The target was Ribonuclease P protein component.

Target sequence: MLPAAHRMRRSDQFGQTVRTGVRTGKSTMVVHMTLNPESHDVPLVGFVVSKAVGNAVTRNLVKRRLRALSRAQLPTFPTGSHVVVRALPQAARSDFGQLELDFAACLRRNQRLLHQ

Starting minibinder sequence: MRKLSREELEVLRRLYRRYKRSGDKDDFDLARFLLSLFVSGGEVDDDFDFDKLDFTREELDRYFEEVLRENQ

The predicted pose of the binder on its target:
Amino acid sequence: MLPAAHRMRRSDQFGQTVRTGVRTGKSTMVVHMTLNPESHDVPLVGFVVSKAVGNAVTRNLVKRRLRALSRAQLPTFPTGSHVVVRALPQAARSDFGQLELDFAACLRRNQRLLHQ
Amino acid sequence: MRKLSREELEVLRRLYRRYKRSGDKDDFDLARFLLSLFVSGGEVDDDFDFDKLDFTREELDRYFEEVLRENQ
């Protein structure tokens, strides 16, 4: 799945990314993203899957899918980036293909915003 | 329960102000999630599960209002 070295674990990283990052929303998710151009650290990805998404079984499924999508897109993430993927309730009612489309669209727009 | 840092409080205040201004329930849900993360010791692992936290929505809302009021 997503390698442990790329997993965002610190609460301050989540907070900063959400507060200061660019954001793009689609029906199934919101993606927040920051870039520190002076950093050479590997990209970090964090996930927010709250009770609004569903029960524990449902939330675990959504988390697994988002981690898989992040792993697949990881080569496109700039060094020094922090990415927070927030699932919306619709994520639980959507198939993997819809999540993939939404994630890719969020990433494309956020990367344009960060580089312009 | 861990005491929140100044930076953590500012994140929660910003999200709360945005919720109050717009009525956006997703911003309030994000604030509750982050509060739970911050007070639980500040790390996310694969086993982090909001259902296992011993907070009700009403308890979080009350704590949230008290913390924001105390730090104005």

All structures and binding changes described here came from a computational model, and none was measured.

## Design 1

The starting binder, the first incumbent, received p.Val11Tyr in helix 1 and p.Phe33Tyr in helix 2, and was predicted to bind worse. Val11 had rested against target Gly15 and Arg19, and Phe33 against target Val48. The variant could not be placed reliably. A tyrosine ring may have been too bulky for the space beside target Gly15, but the paired mutations left the cause open.

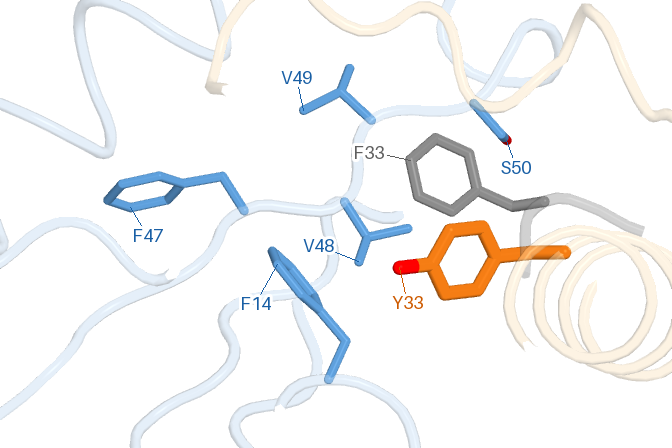
Close-up of p.Phe33Tyr, with the old side chain gray, the new one orange and target residues, including Phe14, Val48 and Ser50, blue. The close-ups each come from a single predicted structure, whose polar contacts are dashed; the text counts only contacts that most of the models share.

## Design 2

The loop mutation p.Val44Tyr was expected to hurt. Val44 had made a backbone-to-backbone hydrogen bond with target Arg9 while packing against target Arg9 and Phe14. No dependable binding geometry emerged with tyrosine, perhaps because the larger side chain kept the two backbones apart. Valine stayed.

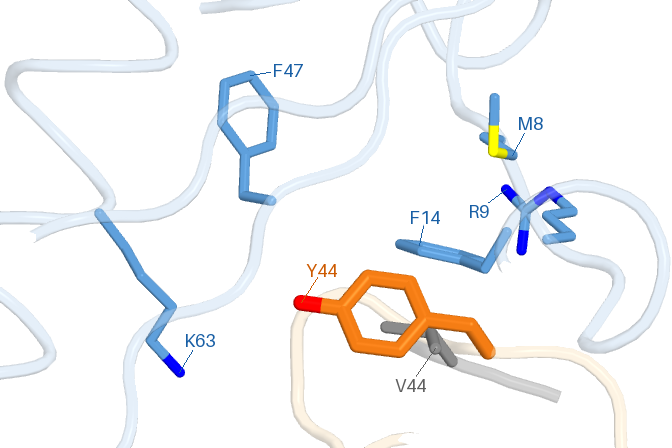
Binder mutation p.Val44Tyr with target Met8, Arg9 and Phe14.

## Design 3

Together, p.Glu8Lys and p.Arg14Phe in helix 1 were predicted to stabilize the complex. Glu8 had only grazed target Ser11, whereas Lys8 hydrogen-bonded to it. Arg14 had lain against target Arg19, bringing positive charges together, while the new phenylalanine had no persistent contact. Binder Leu15 also gained packing against target Val18. Relief of repulsion, the new contacts or both could have been responsible, and both mutations entered the incumbent.

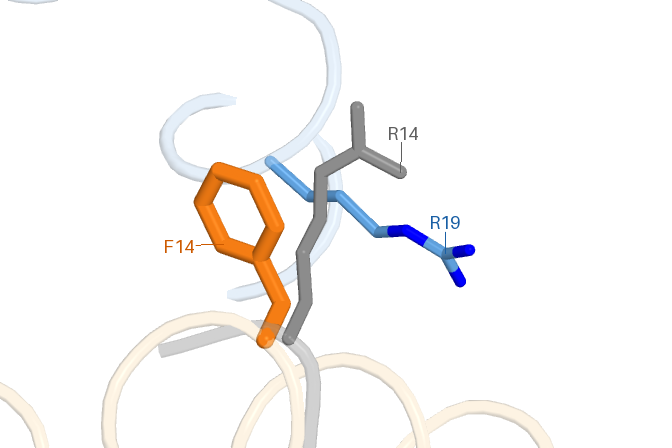
Binder mutation p.Arg14Phe beside target Arg19.

## Design 4

With p.Leu15Lys in helix 1 and p.Asp49Lys in the loop, the design was far less likely to bind, by the model. Leu15 had packed against target Val18, and Asp49 had formed a salt bridge with target Arg59. The variant's placement was uncertain, but either lysine was plausibly costly: one put charge at a hydrophobic contact, and the other could have turned attraction into repulsion. Neither was kept.

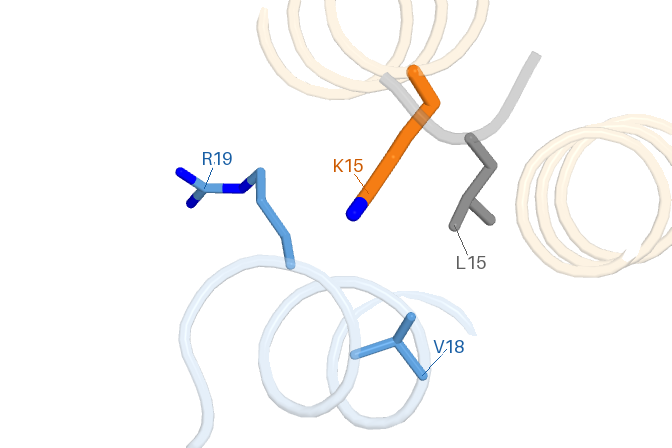
Binder mutation p.Leu15Lys near target Val18 and Arg19.

## Design 5

Combining p.Phe38Lys in helix 2 with p.Phe50Tyr in the loop was predicted to destabilize the complex greatly. In the incumbent, Phe38 lay against target Ser11, and Phe50 had no lasting contact. The model found no convincing arrangement for the variant, which was dropped. Trading a packed ring for a flexible, charged chain at position 38 was a possible cause, though not an isolated one.

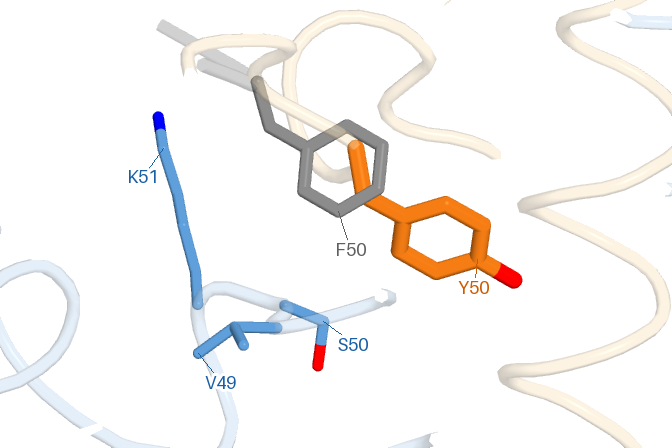
Binder mutation p.Phe50Tyr with target Val49, Ser50 and Lys51.

## Design 6

A design carrying p.Lys8Leu in helix 1 and p.Phe33Tyr in helix 2 was predicted to bind much more weakly. Lys8 had hydrogen-bonded to target Ser11, which a leucine side chain cannot do, and Phe33 had leaned on target Val48. Without a trustworthy structure, the loss could not be assigned to either site. The incumbent stood.

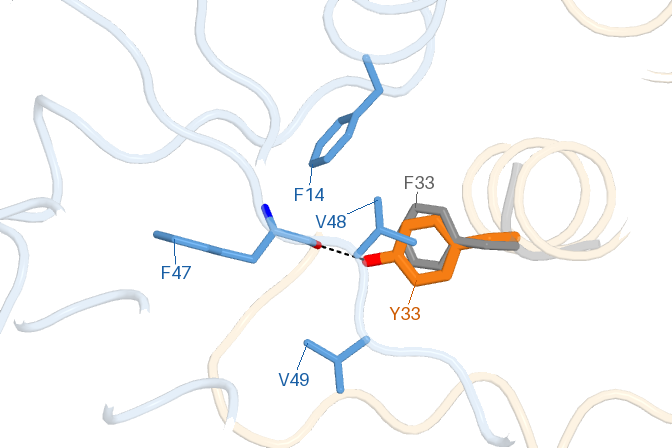
Binder mutation p.Phe33Tyr near target Phe14, Phe47 and Val48.

## Design 7

Two helix 2 mutations, p.Phe33Asp and p.Phe38Ser, were expected to hurt badly. The rings had packed against target Val48 and Ser11, respectively, and their replacements left the binder with no well-defined position. Removing so much side-chain surface at once probably weakened the fit of the helix, and the pair was discarded.

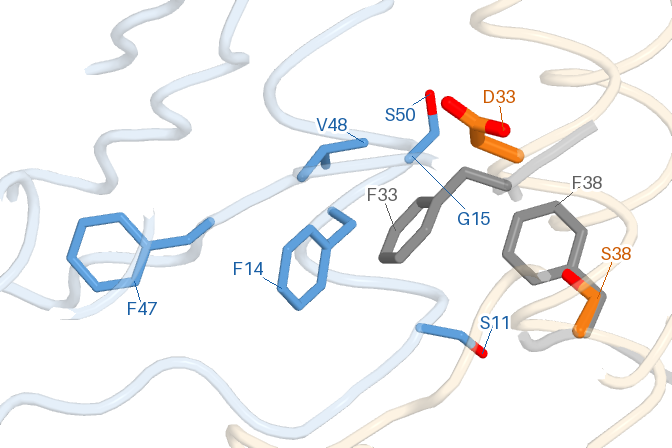
Binder mutations p.Phe33Asp and p.Phe38Ser with target Ser11, Phe14, Gly15 and Val48.

## Design 8

Also in helix 2, p.Arg32Glu and p.Leu34Tyr gave a design predicted to bind far worse. Arg32 had no consistent partner on the target, and Leu34 only brushed target Phe14, so the old contacts explained little. Tyrosine might have crowded the interface, or the charge reversal might have disturbed the binder itself, but the modelled complex was too uncertain to tell. Both were rejected.

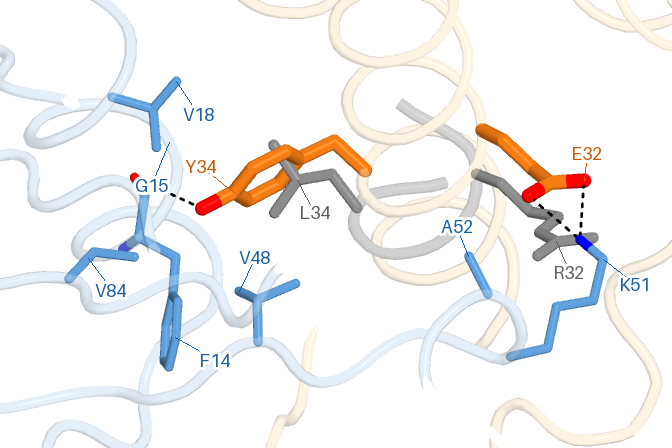
Binder mutations p.Leu34Tyr and p.Arg32Glu with target Phe14, Val18 and Val48.

## Design 9

Pairing p.Lys8Leu in helix 1 with p.Asp26Asn in helix 2 made the design much less likely to bind, by the model. Lys8 had hydrogen-bonded to target Ser11, while Asp26 had a backbone hydrogen bond with target Arg86 and touched target Leu88. No reliable complex emerged, and the incumbent remained. Leucine at position 8 had now appeared in two large losses, although removing a negative charge near target Arg86 could also have mattered.

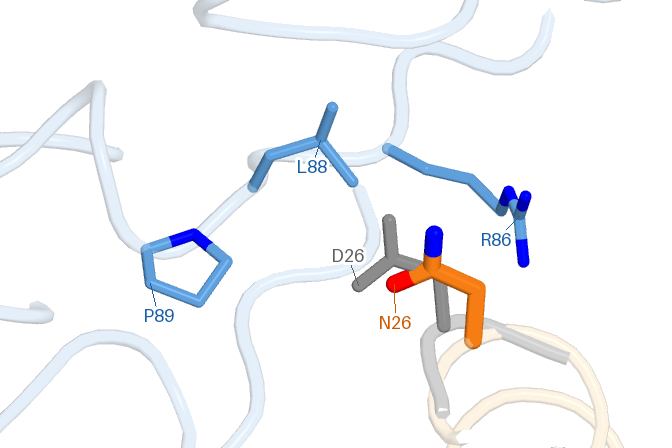
Binder mutation p.Asp26Asn beside target Arg86, Leu88 and Pro89.

## Design 10

With p.Phe33Gln alone in helix 2, the design was predicted to bind much more tightly. Phenylalanine had packed against target Val48, whereas glutamine hydrogen-bonded to target Ser50, suggesting that the site suited a polar group able to reach the serine hydroxyl. Elsewhere, binder Lys8 gained packing against target Ser11 and binder Phe38 against target Gly15, while binder Asp26 lost its backbone hydrogen bond with target Arg86. This design became the incumbent.

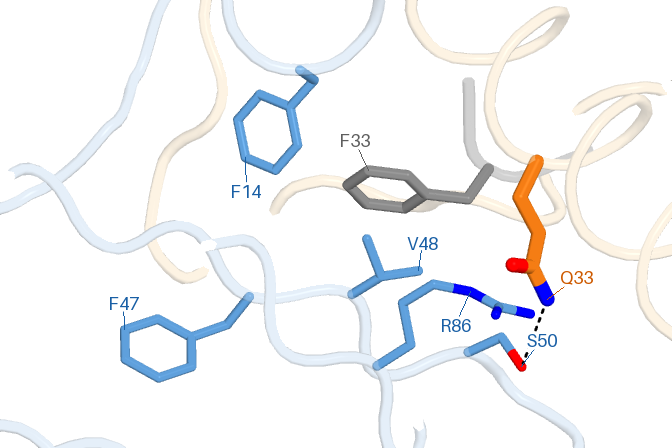
Binder mutation p.Phe33Gln with target Val48, Ser50 and Arg86.

## Design 11

The mutations p.Glu10Ala in helix 1 and p.Phe38Val in helix 2 were predicted to destabilize the complex severely. Glu10 had scarcely reached target Arg19, but Phe38 had covered target Ser11 and Gly15. The variant lacked a credible placement and was set aside. Valine may have been too short to replace the ring, although this change at position 38, like the earlier ones, came with a second mutation.

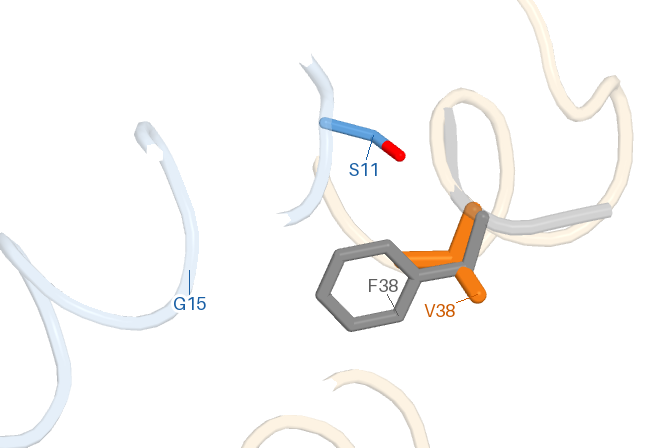
Binder mutation p.Phe38Val near target Ser11 and Gly15.

## Design 12

On its own, the loop mutation p.Phe50Tyr was expected to hurt. Phe50 packed against target Val48 in this incumbent. Tyrosine kept that contact and added a hydrogen bond to the backbone of target Phe47, so the contacts did not explain the loss. Possibly the bond failed to repay the cost of stripping water from the hydroxyl. Phenylalanine was retained.

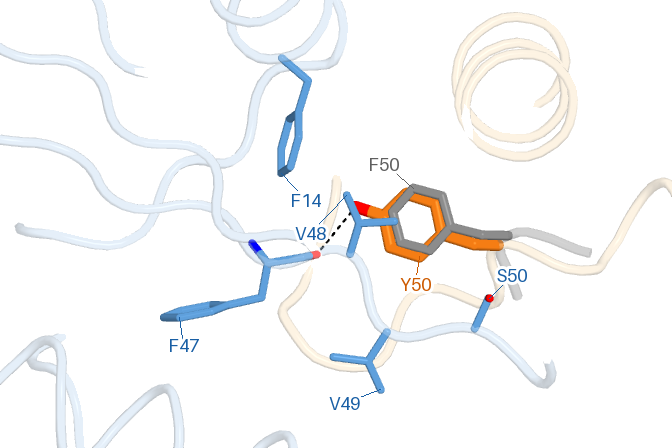
Binder mutation p.Phe50Tyr with target Phe47, Val48 and Ser50.

## Design 13

The helix 1 charge reversals p.Lys8Glu and p.Glu10Arg left predicted binding about the same. Glu8 gave up lysine's hydrogen bond and only skimmed target Ser11. Arg10 packed against target Arg19, which glutamate had hardly touched, but brought like charges close. The tolerance suggested that the Lys8 hydrogen bond was dispensable, or that the two changes offset each other. The incumbent was kept.

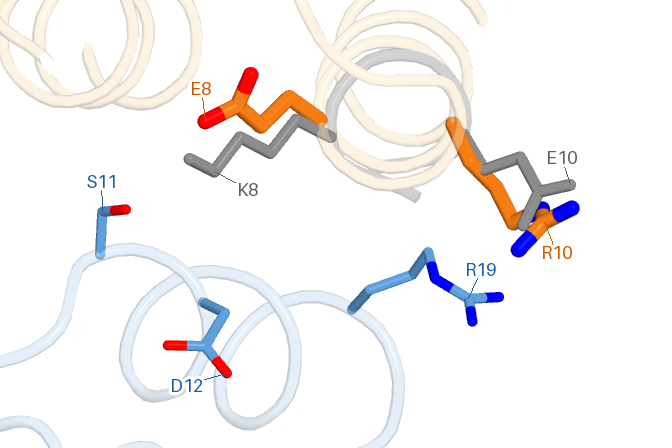
Binder mutations p.Lys8Glu and p.Glu10Arg with target Ser11, Asp12 and Arg19.

## Design 14

A design with p.Thr56Asn in the loop and p.Glu66Lys in helix 3 was predicted to bind better. Neither position held a steady contact with the target before or after, so direct contacts offered no explanation. An effect on the binder's own conformation was conceivable. Both mutations were carried into the new incumbent, with neither credited alone.

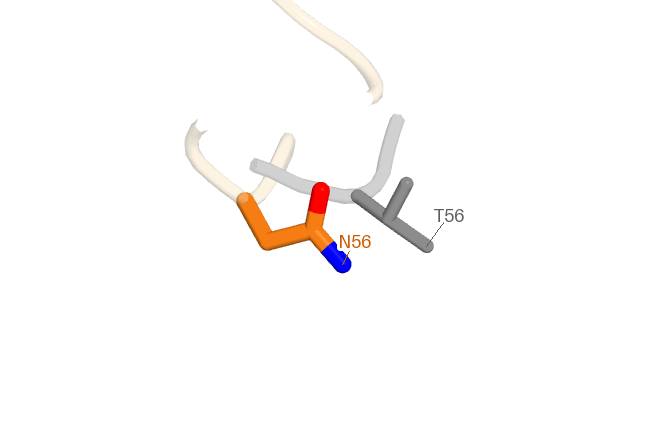
Binder mutation p.Thr56Asn, with no target residue near enough to be drawn.

## Design 15

In helix 1, p.Glu7His was expected neither to help nor to hurt. Glu7 had made only glancing contact with target Gln16. Histidine packed against target Asp12 and Gln16 and hydrogen-bonded to that aspartate's backbone, while binder Leu34 shifted its packing from target Val18 to target Phe14. The added contacts brought no evident advantage, and Glu7 stayed.

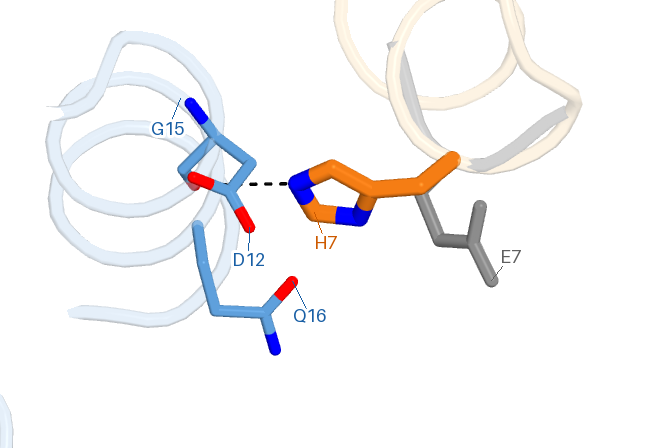
Binder mutation p.Glu7His near target Asp12, Gly15 and Gln16.

## Design 16

The single mutation p.Leu37Ser in helix 2 was predicted to destabilize the complex sharply. Leu37 had sat against target Ser11 and Phe14, and with serine the model could not settle on a binding mode. A small polar side chain presumably could not replace leucine's hydrophobic packing against the aromatic ring. With no second mutation involved, this was direct support for keeping Leu37.

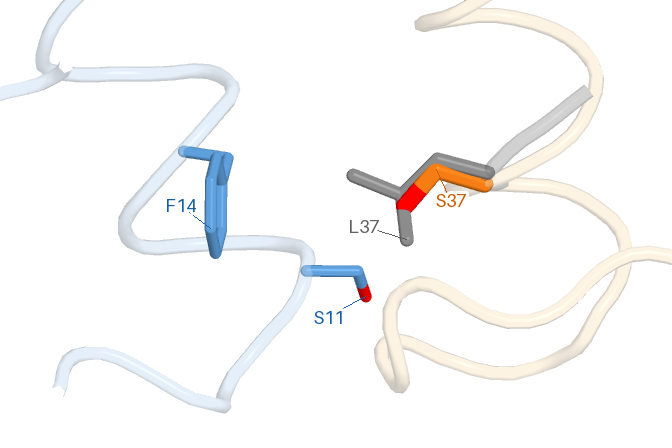
Binder mutation p.Leu37Ser, overlaid on the earlier design's pose, with target Ser11 and Phe14.

## Design 17

With p.Gln33Tyr in helix 2, the design was about as likely to bind as the incumbent, by the model. Tyrosine preserved glutamine's packing against target Val48 and Ser50 and its hydrogen bond to that serine, and also reached target Arg86. Binder Asp49 gained a salt bridge with target Lys51, while binder Asp51 lost packing against target Ser50.

Gln33 stayed, but the tie supported the idea that hydrogen bonding to target Ser50 mattered more than side-chain shape. It also cast suspicion on the partner mutations in designs 1 and 6, although those had different backgrounds.

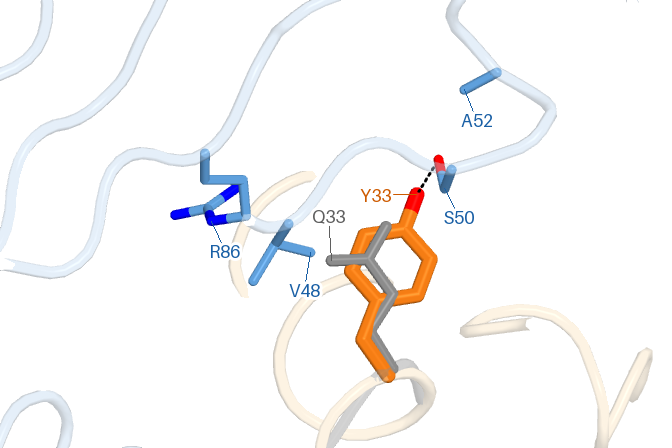
Binder mutation p.Gln33Tyr with target Val48, Ser50 and Arg86.

## Design 18

Introducing p.Leu37Asn in helix 2 and p.Val44Glu in the loop gave a design predicted to bind far more weakly. Both original residues had packed against target Phe14. Leu37 also touched target Ser11, and Val44 held target Arg9 through packing and a backbone hydrogen bond. The variant could not be positioned with confidence and was dropped. Polar groups probably suited this hydrophobic patch poorly, though each mutation's share was unknown.

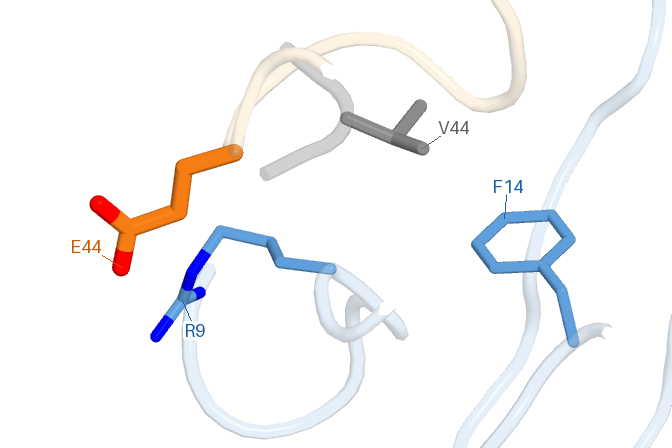
Binder mutation p.Val44Glu, overlaid on the earlier design's pose, with target Arg9 and Phe14.

## Design 19

The helix 2 mutation p.Leu30Val was predicted to leave the stability of the complex essentially unchanged. Like leucine, valine packed against target Val18 and Arg86. Binder Glu7 gained packing and a hydrogen bond with target Gln16, and binder Asp26 a salt bridge with target Arg23, but binder Gln33 lost its hydrogen bond to target Ser50. These shifts may have cancelled out, and Leu30 was retained.

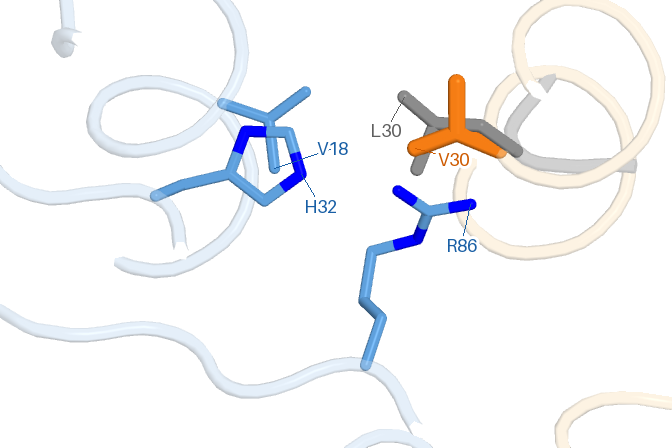
Binder mutation p.Leu30Val near target Val18, His32 and Arg86.

## The final design and its lessons

Design 14 was the best overall and was predicted to bind far better than the start. It carried p.Glu8Lys, p.Arg14Phe, p.Phe33Gln, p.Thr56Asn and p.Glu66Lys, and its interface was modelled with confidence.

Final sequence: MRKLSREKLEVLRFLYRRYKRSGDKDDFDLARQLLSLFVSGGEVDDDFDFDKLDFNREELDRYFEKVLRENQ

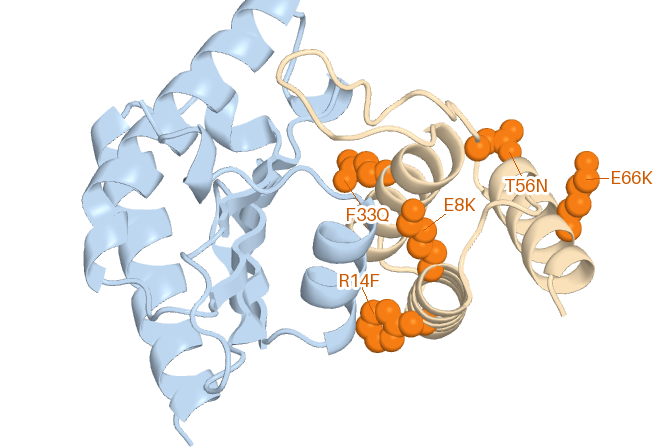
The whole final complex, with the target pale blue, the binder pale orange and side chains that differ from the start as orange spheres.

The predictions favored a hydrophobic binder surface over target Ser11, Phe14, Gly15 and Val18. Single mutations supported leucine at binder position 37 and a compact valine at 44, whose backbone paired with target Arg9. Support for binder Val11, Leu15, Leu34 and Phe38 came from paired mutations and was less certain. Position 30 accepted leucine or valine.

Beside that surface, the predictions favored a side chain at binder position 33 that could hydrogen-bond to target Ser50, either glutamine or tyrosine. Acidic residues complemented the target's arginines: binder Asp26 paired with target Arg86, Asp27 with target Arg23, Glu43 with target Arg9, and Asp46 with target Arg7 and Arg67. Binder Phe14 ultimately packed against target Arg19, but it was favored only jointly with Lys8, as Asn56 was with Lys66.

The predictions argued against serine at binder position 37 and tyrosine at 44 or 50. More tentatively, they disfavored small or charged replacements for Phe38, leucine at 8, and lysine at 15 or 49. They favored preserving the hydrophobic packing and adding polar contacts selectively, since an extra hydrogen bond did not always improve predicted binding.